Designing a minibinder against ribosomal protein bS6

The target is small ribosomal subunit protein bS6.

Target sequence: MRKYEVMYIIRPDVEQEAVQAAVEKFQGIISNGGEITKHDVQGKKRLAYEIKKFRDGVYVLVNFTAEPAVVTELERIMKISDEVIRYLITNDVA

Starting binder sequence: SDEELNRLVRAILNEVFLIRVALELNGLDSEEIEDEVADEYAEEVRKLMEKKGIDRDIFKDRMEKMFDNARVSDEKDKAFIKKFVEKLFSQ

Modelled complex:
Amino acid sequence: MRKYEVMYIIRPDVEQEAVQAAVEKFQGIISNGGEITKHDVQGKKRLAYEIKKFRDGVYVLVNFTAEPAVVTELERIMKISDEVIRYLITNDVA
Amino acid sequence: SDEELNRLVRAILNEVFLIRVALELNGLDSEEIEDEVADEYAEEVRKLMEKKGIDRDIFKDRMEKMFDNARVSDEKDKAFIKKFVEKLFSQ
């Protein structure tokens, strides 16, 4: 088990019901062999570096513990999910 | 602490990632602008490291390891983060 964090971004034109369905889908993938420790959904994200336009979209930050195989499956599904435009997955290191 | 260092490094990598996404979505993703923005944010992070008294070698090792293990959806995002990390520790 390793500590992971994923930031993924859902397209701004996705309806709220579909956003919720996507969030639940990825929660299910992580929970199938892993454990979510924090889950935060934000409709808009302010950057520390100022760009004059805000970026619309749903920003989801999930902290979890899992085996690498769970993360490989999460990444596979995110890559084929039309609602996800970008993701970044990191893990704690020593 | 180790957890605090991991949290800080993750936050910085997330911010660089989000900066790249923002540049692309606003049509500001030319190589010239990307270089300038990476330089500017690297300077902000260097100031933060100095303010917090963080050992440069420890910070570099942690960030490079975390980035090497990271899974990034887009190759251009990955390239931008790599450029940022290189700039951060080259000065």

None of these binders has been made or tested, so every structure and every effect on binding is a computed prediction.

1. Is the binder variant A22→N predicted to bind the target more strongly than the starting design? Prediction: Yes, it appears to. In the binder's first helix, A22 only grazes target L47, I51 and R55, whereas the longer asparagine rests against target F54. Nearby, binder L25 and N26 gain hydrogen bonds to target R55 and the K53 backbone, respectively. A modest polar side chain may help this stretch of helix settle against the target loop. This variant becomes the baseline.

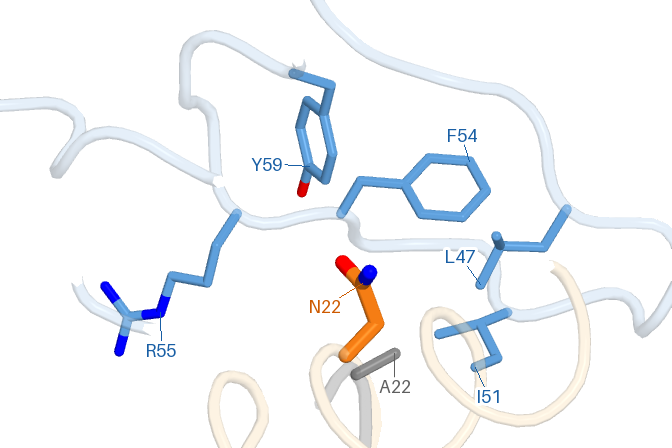
A22→N beside target L47, I51, F54 and R55, with the old side chain in gray, the new one in orange and target residues in blue. These views use one predicted model apiece and draw its polar contacts as dashes; a bond that most other predictions lack is treated as absent in the text.

2. A colleague expects R10→E with R71→E to bind more poorly than the baseline; would you agree? Prediction: Yes, it looks weaker. Binder R10 forms salt bridges with target E5 and D92, while binder R71 pairs with target E75 and hydrogen-bonds to T72. The glutamates lose these links and put negative charge beside the same acidic residues. Repulsion is a likely cause, though the two substitutions cannot be weighed separately. Both arginines stay.

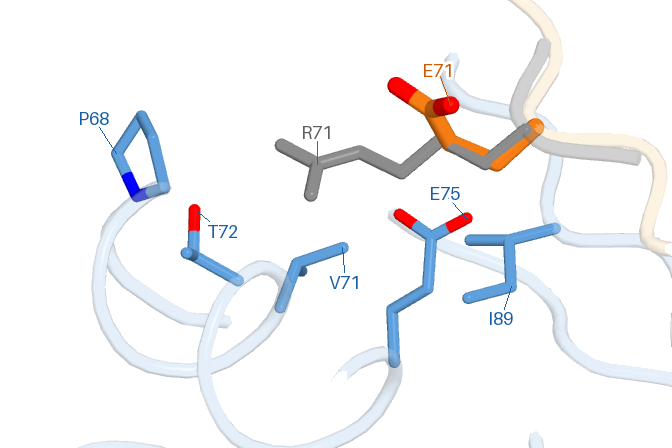
R71→E with target V71, T72, E75 and I89.

3. Would E15→L with S73→L make the binder better? Prediction: Probably not; it looks unchanged. Binder L15 gives up a hydrogen bond to the target A48 backbone and leans on target Y49. In a binder loop, L73 loses serine's hydrogen bonds to target Y87 but reaches target K79 and I85. Binder E40 also lets go of target Y49. New packing may roughly offset the lost bonds, and neither substitution is kept.

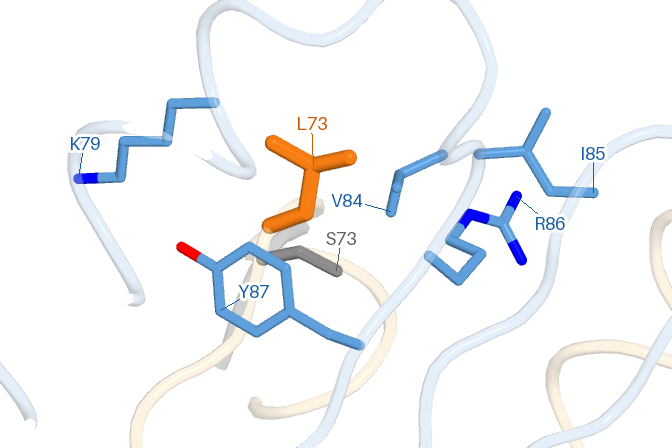
S73→L with target K79, I85, R86 and Y87.

4. Is L25→E with R71→M favourable or unfavourable for binding? Prediction: Unfavourable. Binder E25 gains a salt bridge to target K53, but sits near the acidic target D56 and loses the backbone hydrogen bond to target R55. Binder M71 preserves arginine's packing and its backbone bond with target I89, yet loses the polar links to target E75 and T72. Those links may matter beyond packing alone, although either substitution could be responsible. The baseline stands.

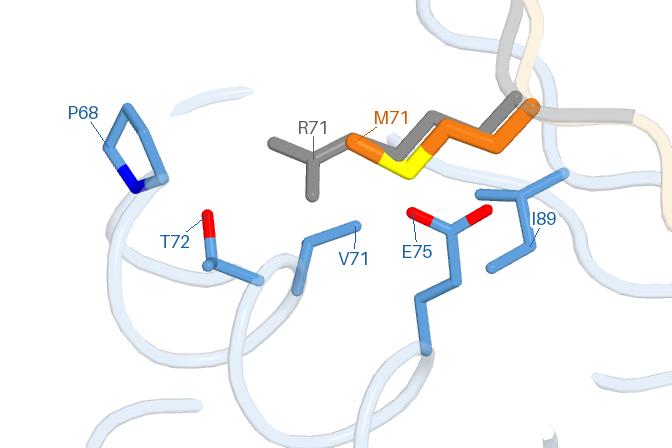
R71→M with target V71, T72, E75 and I89.

5. Up, down or flat: how does D2→S affect binding? Prediction: Flat. At the start of the binder's first helix, aspartate and serine alike only brush target V93. With so little contact, removing the charge seems to matter little, and the baseline keeps D2.

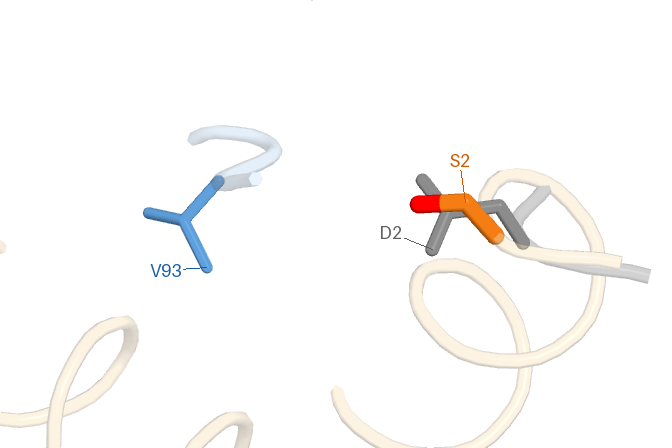
D2→S with target V93.

6. Is the N26→Y variant predicted to bind more strongly? Prediction: No, it appears to bind more weakly. Binder N26 lies against target K53 and hydrogen-bonds to its backbone. Tyrosine spreads over target I51, K53, F54 and R55, bonding to the backbone of the last three. These contacts do not explain the decline, and they show that touching more of the target is no guarantee of improvement. N26 stays.

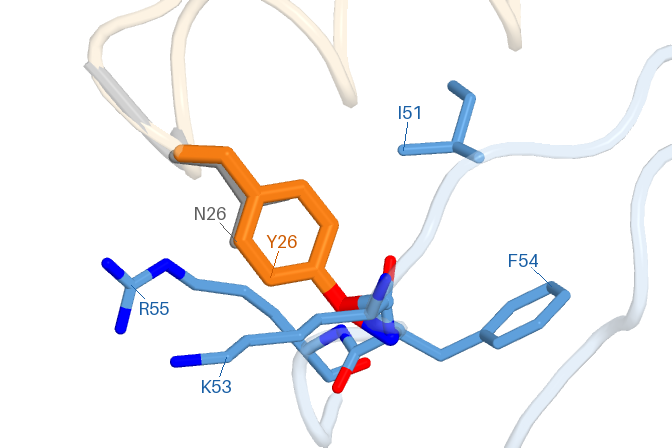
N26→Y with target I51, K53, F54 and R55.

7. A colleague expects N14→I with L25→G to bind more poorly than the baseline; would you agree? Prediction: No, it looks stronger. In the first helix, binder N14 contacts target M7, while isoleucine covers both E5 and M7 on that target strand. Binder G25 gives up leucine's contacts with target R55 and I85 almost entirely, and binder E24 gains a salt bridge to R55. A nonpolar side chain plausibly suits the methionine surface, and removing leucine may free R55 to pair with E24, but neither effect is isolated. Both substitutions join A22→N in the baseline.

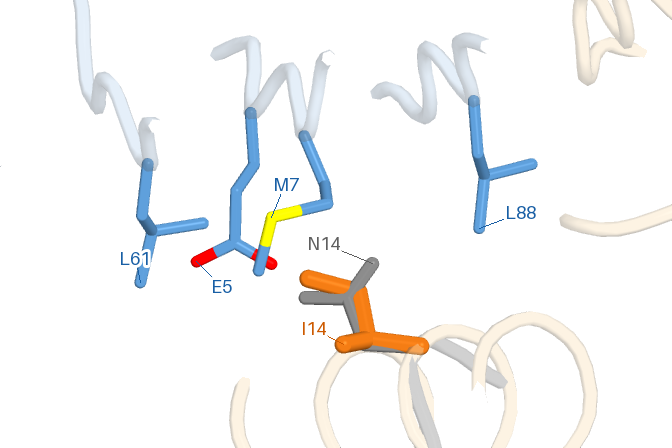
N14→I with target E5, M7, L61 and L88.

8. Would N22→E with N69→S make the binder better? Prediction: Probably not; it looks far worse. In the current baseline, binder N22 nestles against target I51 and F54 and hydrogen-bonds to the target R55 backbone. Glutamate loses that bond and places a charge among the nonpolar target L47, I51 and F54, which is probably costly. Binder S69 adds a hydrogen bond to target N91, which N69 hardly reaches, while binder D74 loses its salt bridge to target R86. Position 22 is the likelier culprit, though the pair cannot establish that. Neither substitution is kept.

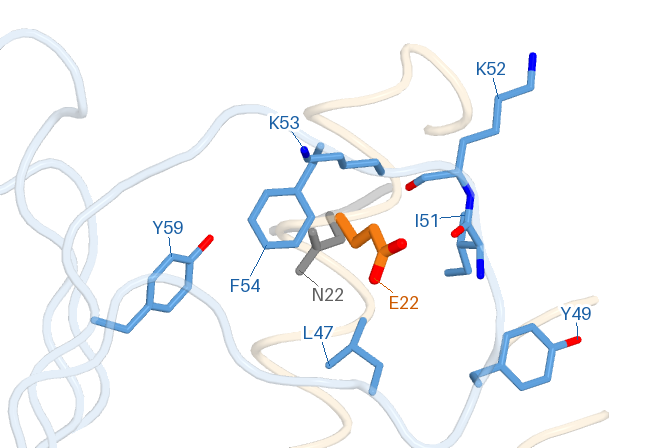
N22→E with target L47, I51, K53 and F54.

9. Is I14→M with N69→Q favourable or unfavourable for binding? Prediction: Neither; it looks neutral. Binder M14 retains the contacts with target E5 and M7 and extends to L88. In the third helix, binder Q69 turns a glancing approach to target N91 into packing and a hydrogen bond. The additions bring no evident gain, though they suggest that position 14 accepts more than one nonpolar shape. The baseline is unchanged.

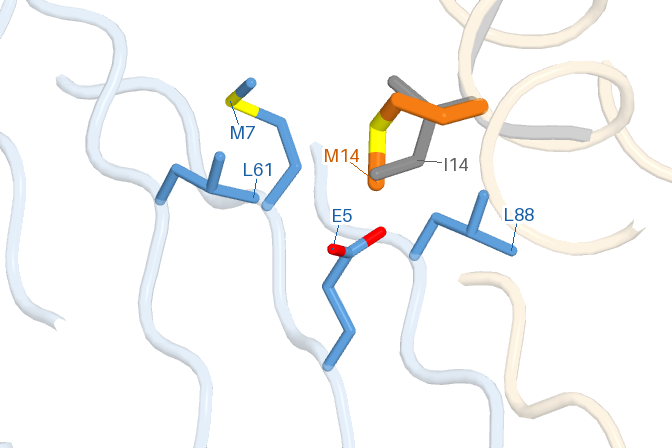
I14→M with target E5, M7, L61 and L88.

10. Up, down or flat: how does E3→Q with M66→W affect binding? Prediction: Down. Binder Q3 loses glutamate's salt bridge to target K3 and finds no lasting partner. Binder M66 rests on target T90, whereas tryptophan stretches along the target from T90 to V93. Meanwhile, binder N6 loses its hold on target D92 and V93, and binder R10 its salt bridge to D92. The large ring may displace these neighbours, but the lost charge at position 3 could also contribute. Both substitutions are dropped.

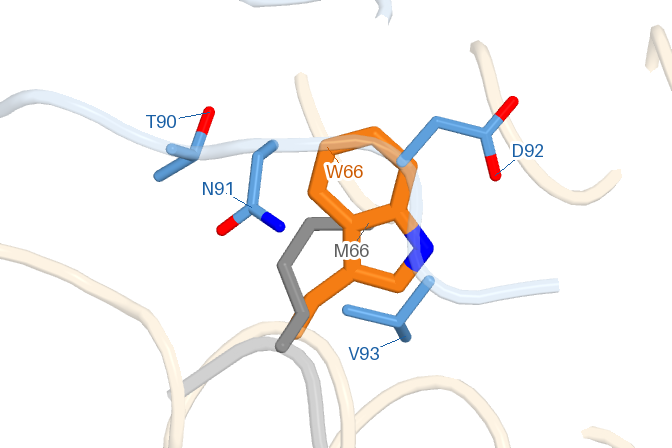
M66→W with target T90, N91, D92 and V93.

11. Is the M66→Y variant predicted to bind more strongly? Prediction: No, it appears weaker. Tyrosine leaves target T90 for N91, D92 and V93, and hydrogen-bonds to D92. Binder N6 again loses its contacts with the target's tail, and binder I14 comes away from target M7. This single substitution supports the inference that a bulky aromatic at position 66 disrupts more than it adds. M66 stays.

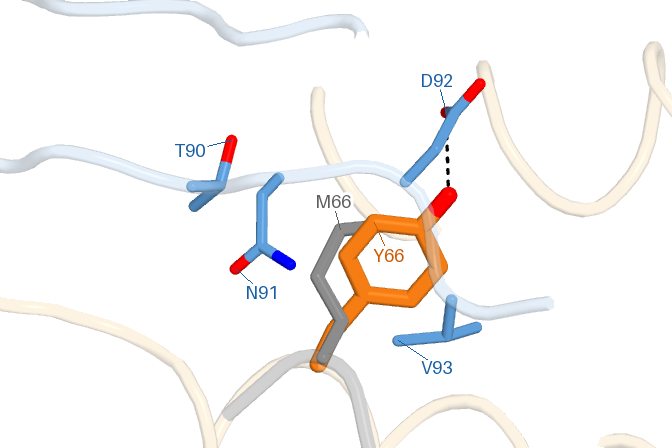
M66→Y with target T90, N91, D92 and V93.

12. A colleague expects N22→G with N26→A to bind more poorly than the baseline; would you agree? Prediction: Yes, binding looks poorer. Binder G22 scarcely reaches the target loop and loses the bond to the R55 backbone. Binder A26 still touches target K53 but no longer bonds to its backbone, and binder V21 loses contact with target R86. The two amides seem to help fasten the helix to this loop, although their separate shares are unknown. Both asparagines remain.

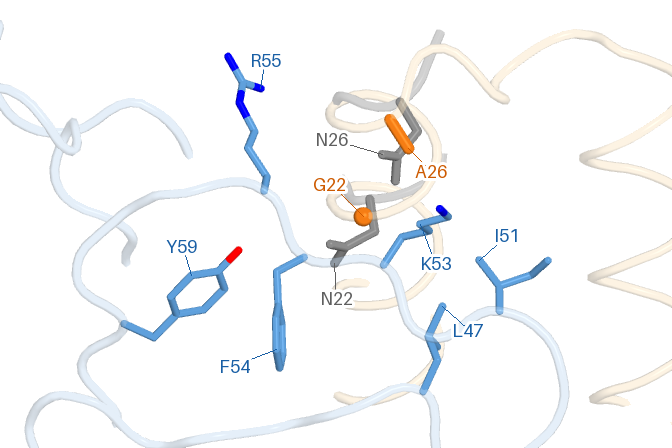
N22→G and N26→A with target I51, K53, F54 and R55.

13. Would K65→G with D77→E make the binder better? Prediction: Probably not; it looks worse. Binder K65 lies along target V93 and hydrogen-bonds to the target A94 backbone, while glycine retains only a faint touch on V93. Binder E77 preserves aspartate's salt bridge with target R86 but not its packing. Losing lysine's grip, or placing flexible glycine in the third helix, could explain the result, as could a poorer fit at position 77. The baseline stands.

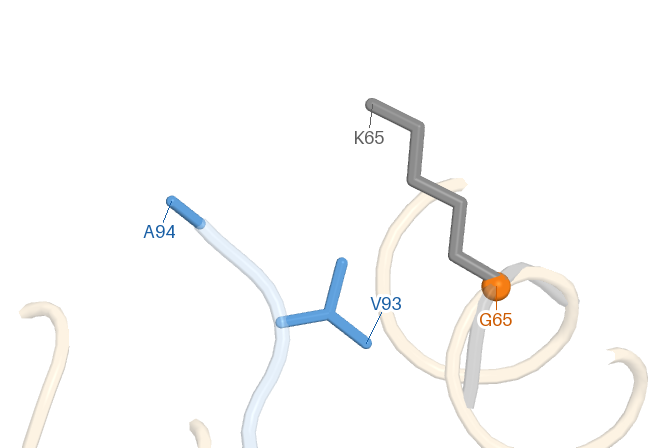
K65→G with target V93 and A94.

14. Is E15→W with V21→Q favourable or unfavourable for binding? Prediction: Unfavourable. Binder E15 hydrogen-bonds to the backbone of target A48 and Y49, whereas tryptophan makes no stable contact. Binder I19, V37 and E40 also lose interactions with target Y49. Binder Q21 still meets target I9 and R55, but loses valine's contact with R86 and its backbone bond to R55. E15 may help position the Y49 loop, and polar glutamine may suit I9 poorly, so either substitution could hurt. Neither is kept.

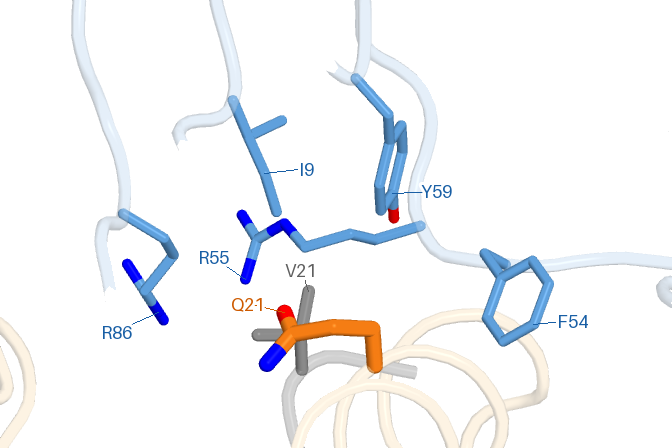
V21→Q with target I9, R55 and R86.

15. Up, down or flat: how does N22→Y affect binding? Prediction: Down, by a large margin. Tyrosine keeps the contacts with target I51 and F54 and adds K53, but loses the bond to the target R55 backbone. Binder N26 also loses its bond to the target K53 backbone, and binder D74 its packing against target R86. The ring is probably too large to let the loop sit in its hydrogen-bonded position. N22 stays.

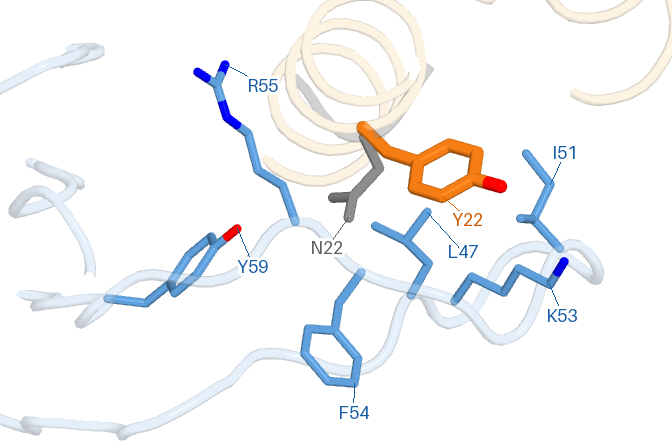
N22→Y with target I51, K53, F54 and R55.

16. Is the variant with R62→W and V72→L predicted to bind more strongly? Prediction: No, it appears comparable. Binder W62 keeps arginine's contact with target V93 but not A94, while binder L72 settles against target L88, which valine only skims. Binder M66 gains contact with V93, and binder K65 loses its bond to the A94 backbone. Small gains and losses may cancel, and the baseline is retained.

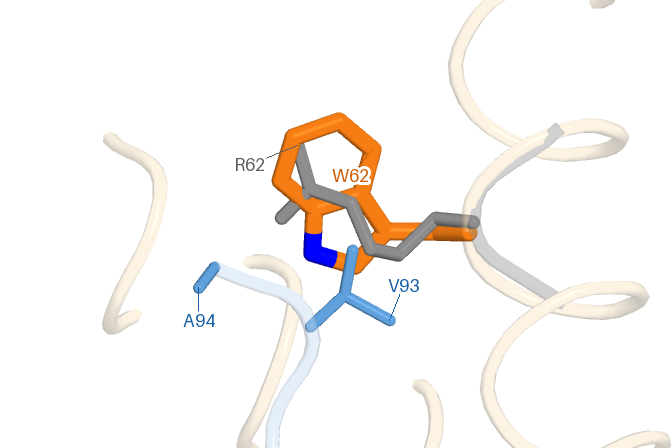
R62→W with target V93 and A94.

The best design overall is variant 7, which carries N14→I, A22→N and L25→G. It is predicted to be far better than the starting design, and its interface is modelled with confidence.

Final binder sequence: SDEELNRLVRAILIEVFLIRVNLEGNGLDSEEIEDEVADEYAEEVRKLMEKKGIDRDIFKDRMEKMFDNARVSDEKDKAFIKKFVEKLFSQ

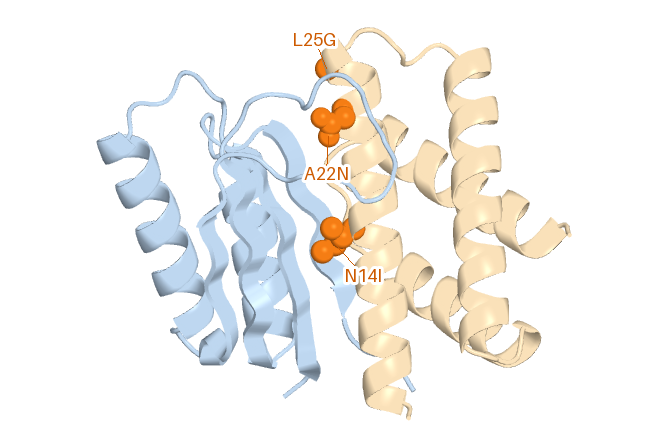
The final complex, with the target in pale blue, the binder in pale orange and the side chains that differ from the start as orange spheres.

What, then, does bS6 want from a binder? The predictions favour a first helix that lays nonpolar side chains across the target's strands around M7 and I9: binder F17, L18 and V21, with isoleucine or perhaps methionine at 14. F17 and L18 are never varied, so their role is inferred from contacts alone. Against the target loop from A48 to R55, the favoured side chains hydrogen-bond to backbone: binder E15, N26 and, most clearly, N22. Glycine at 25 is favoured in combination with I14.

Around that core, the models favour complementary charge, with binder R10 facing target E5 and D92, binder R71 facing target E75, and binder E24, D74 and D77 around target R86. Flexible binder K65 and M66 suit the target's final residues. The predictions argue against aromatic rings at binder positions 22, 26 and 66 and, less directly because the substitutions come in pairs, against glutamate at 10, 22 or 71. They give no reward for extra packing that comes at the expense of existing hydrogen bonds and salt bridges.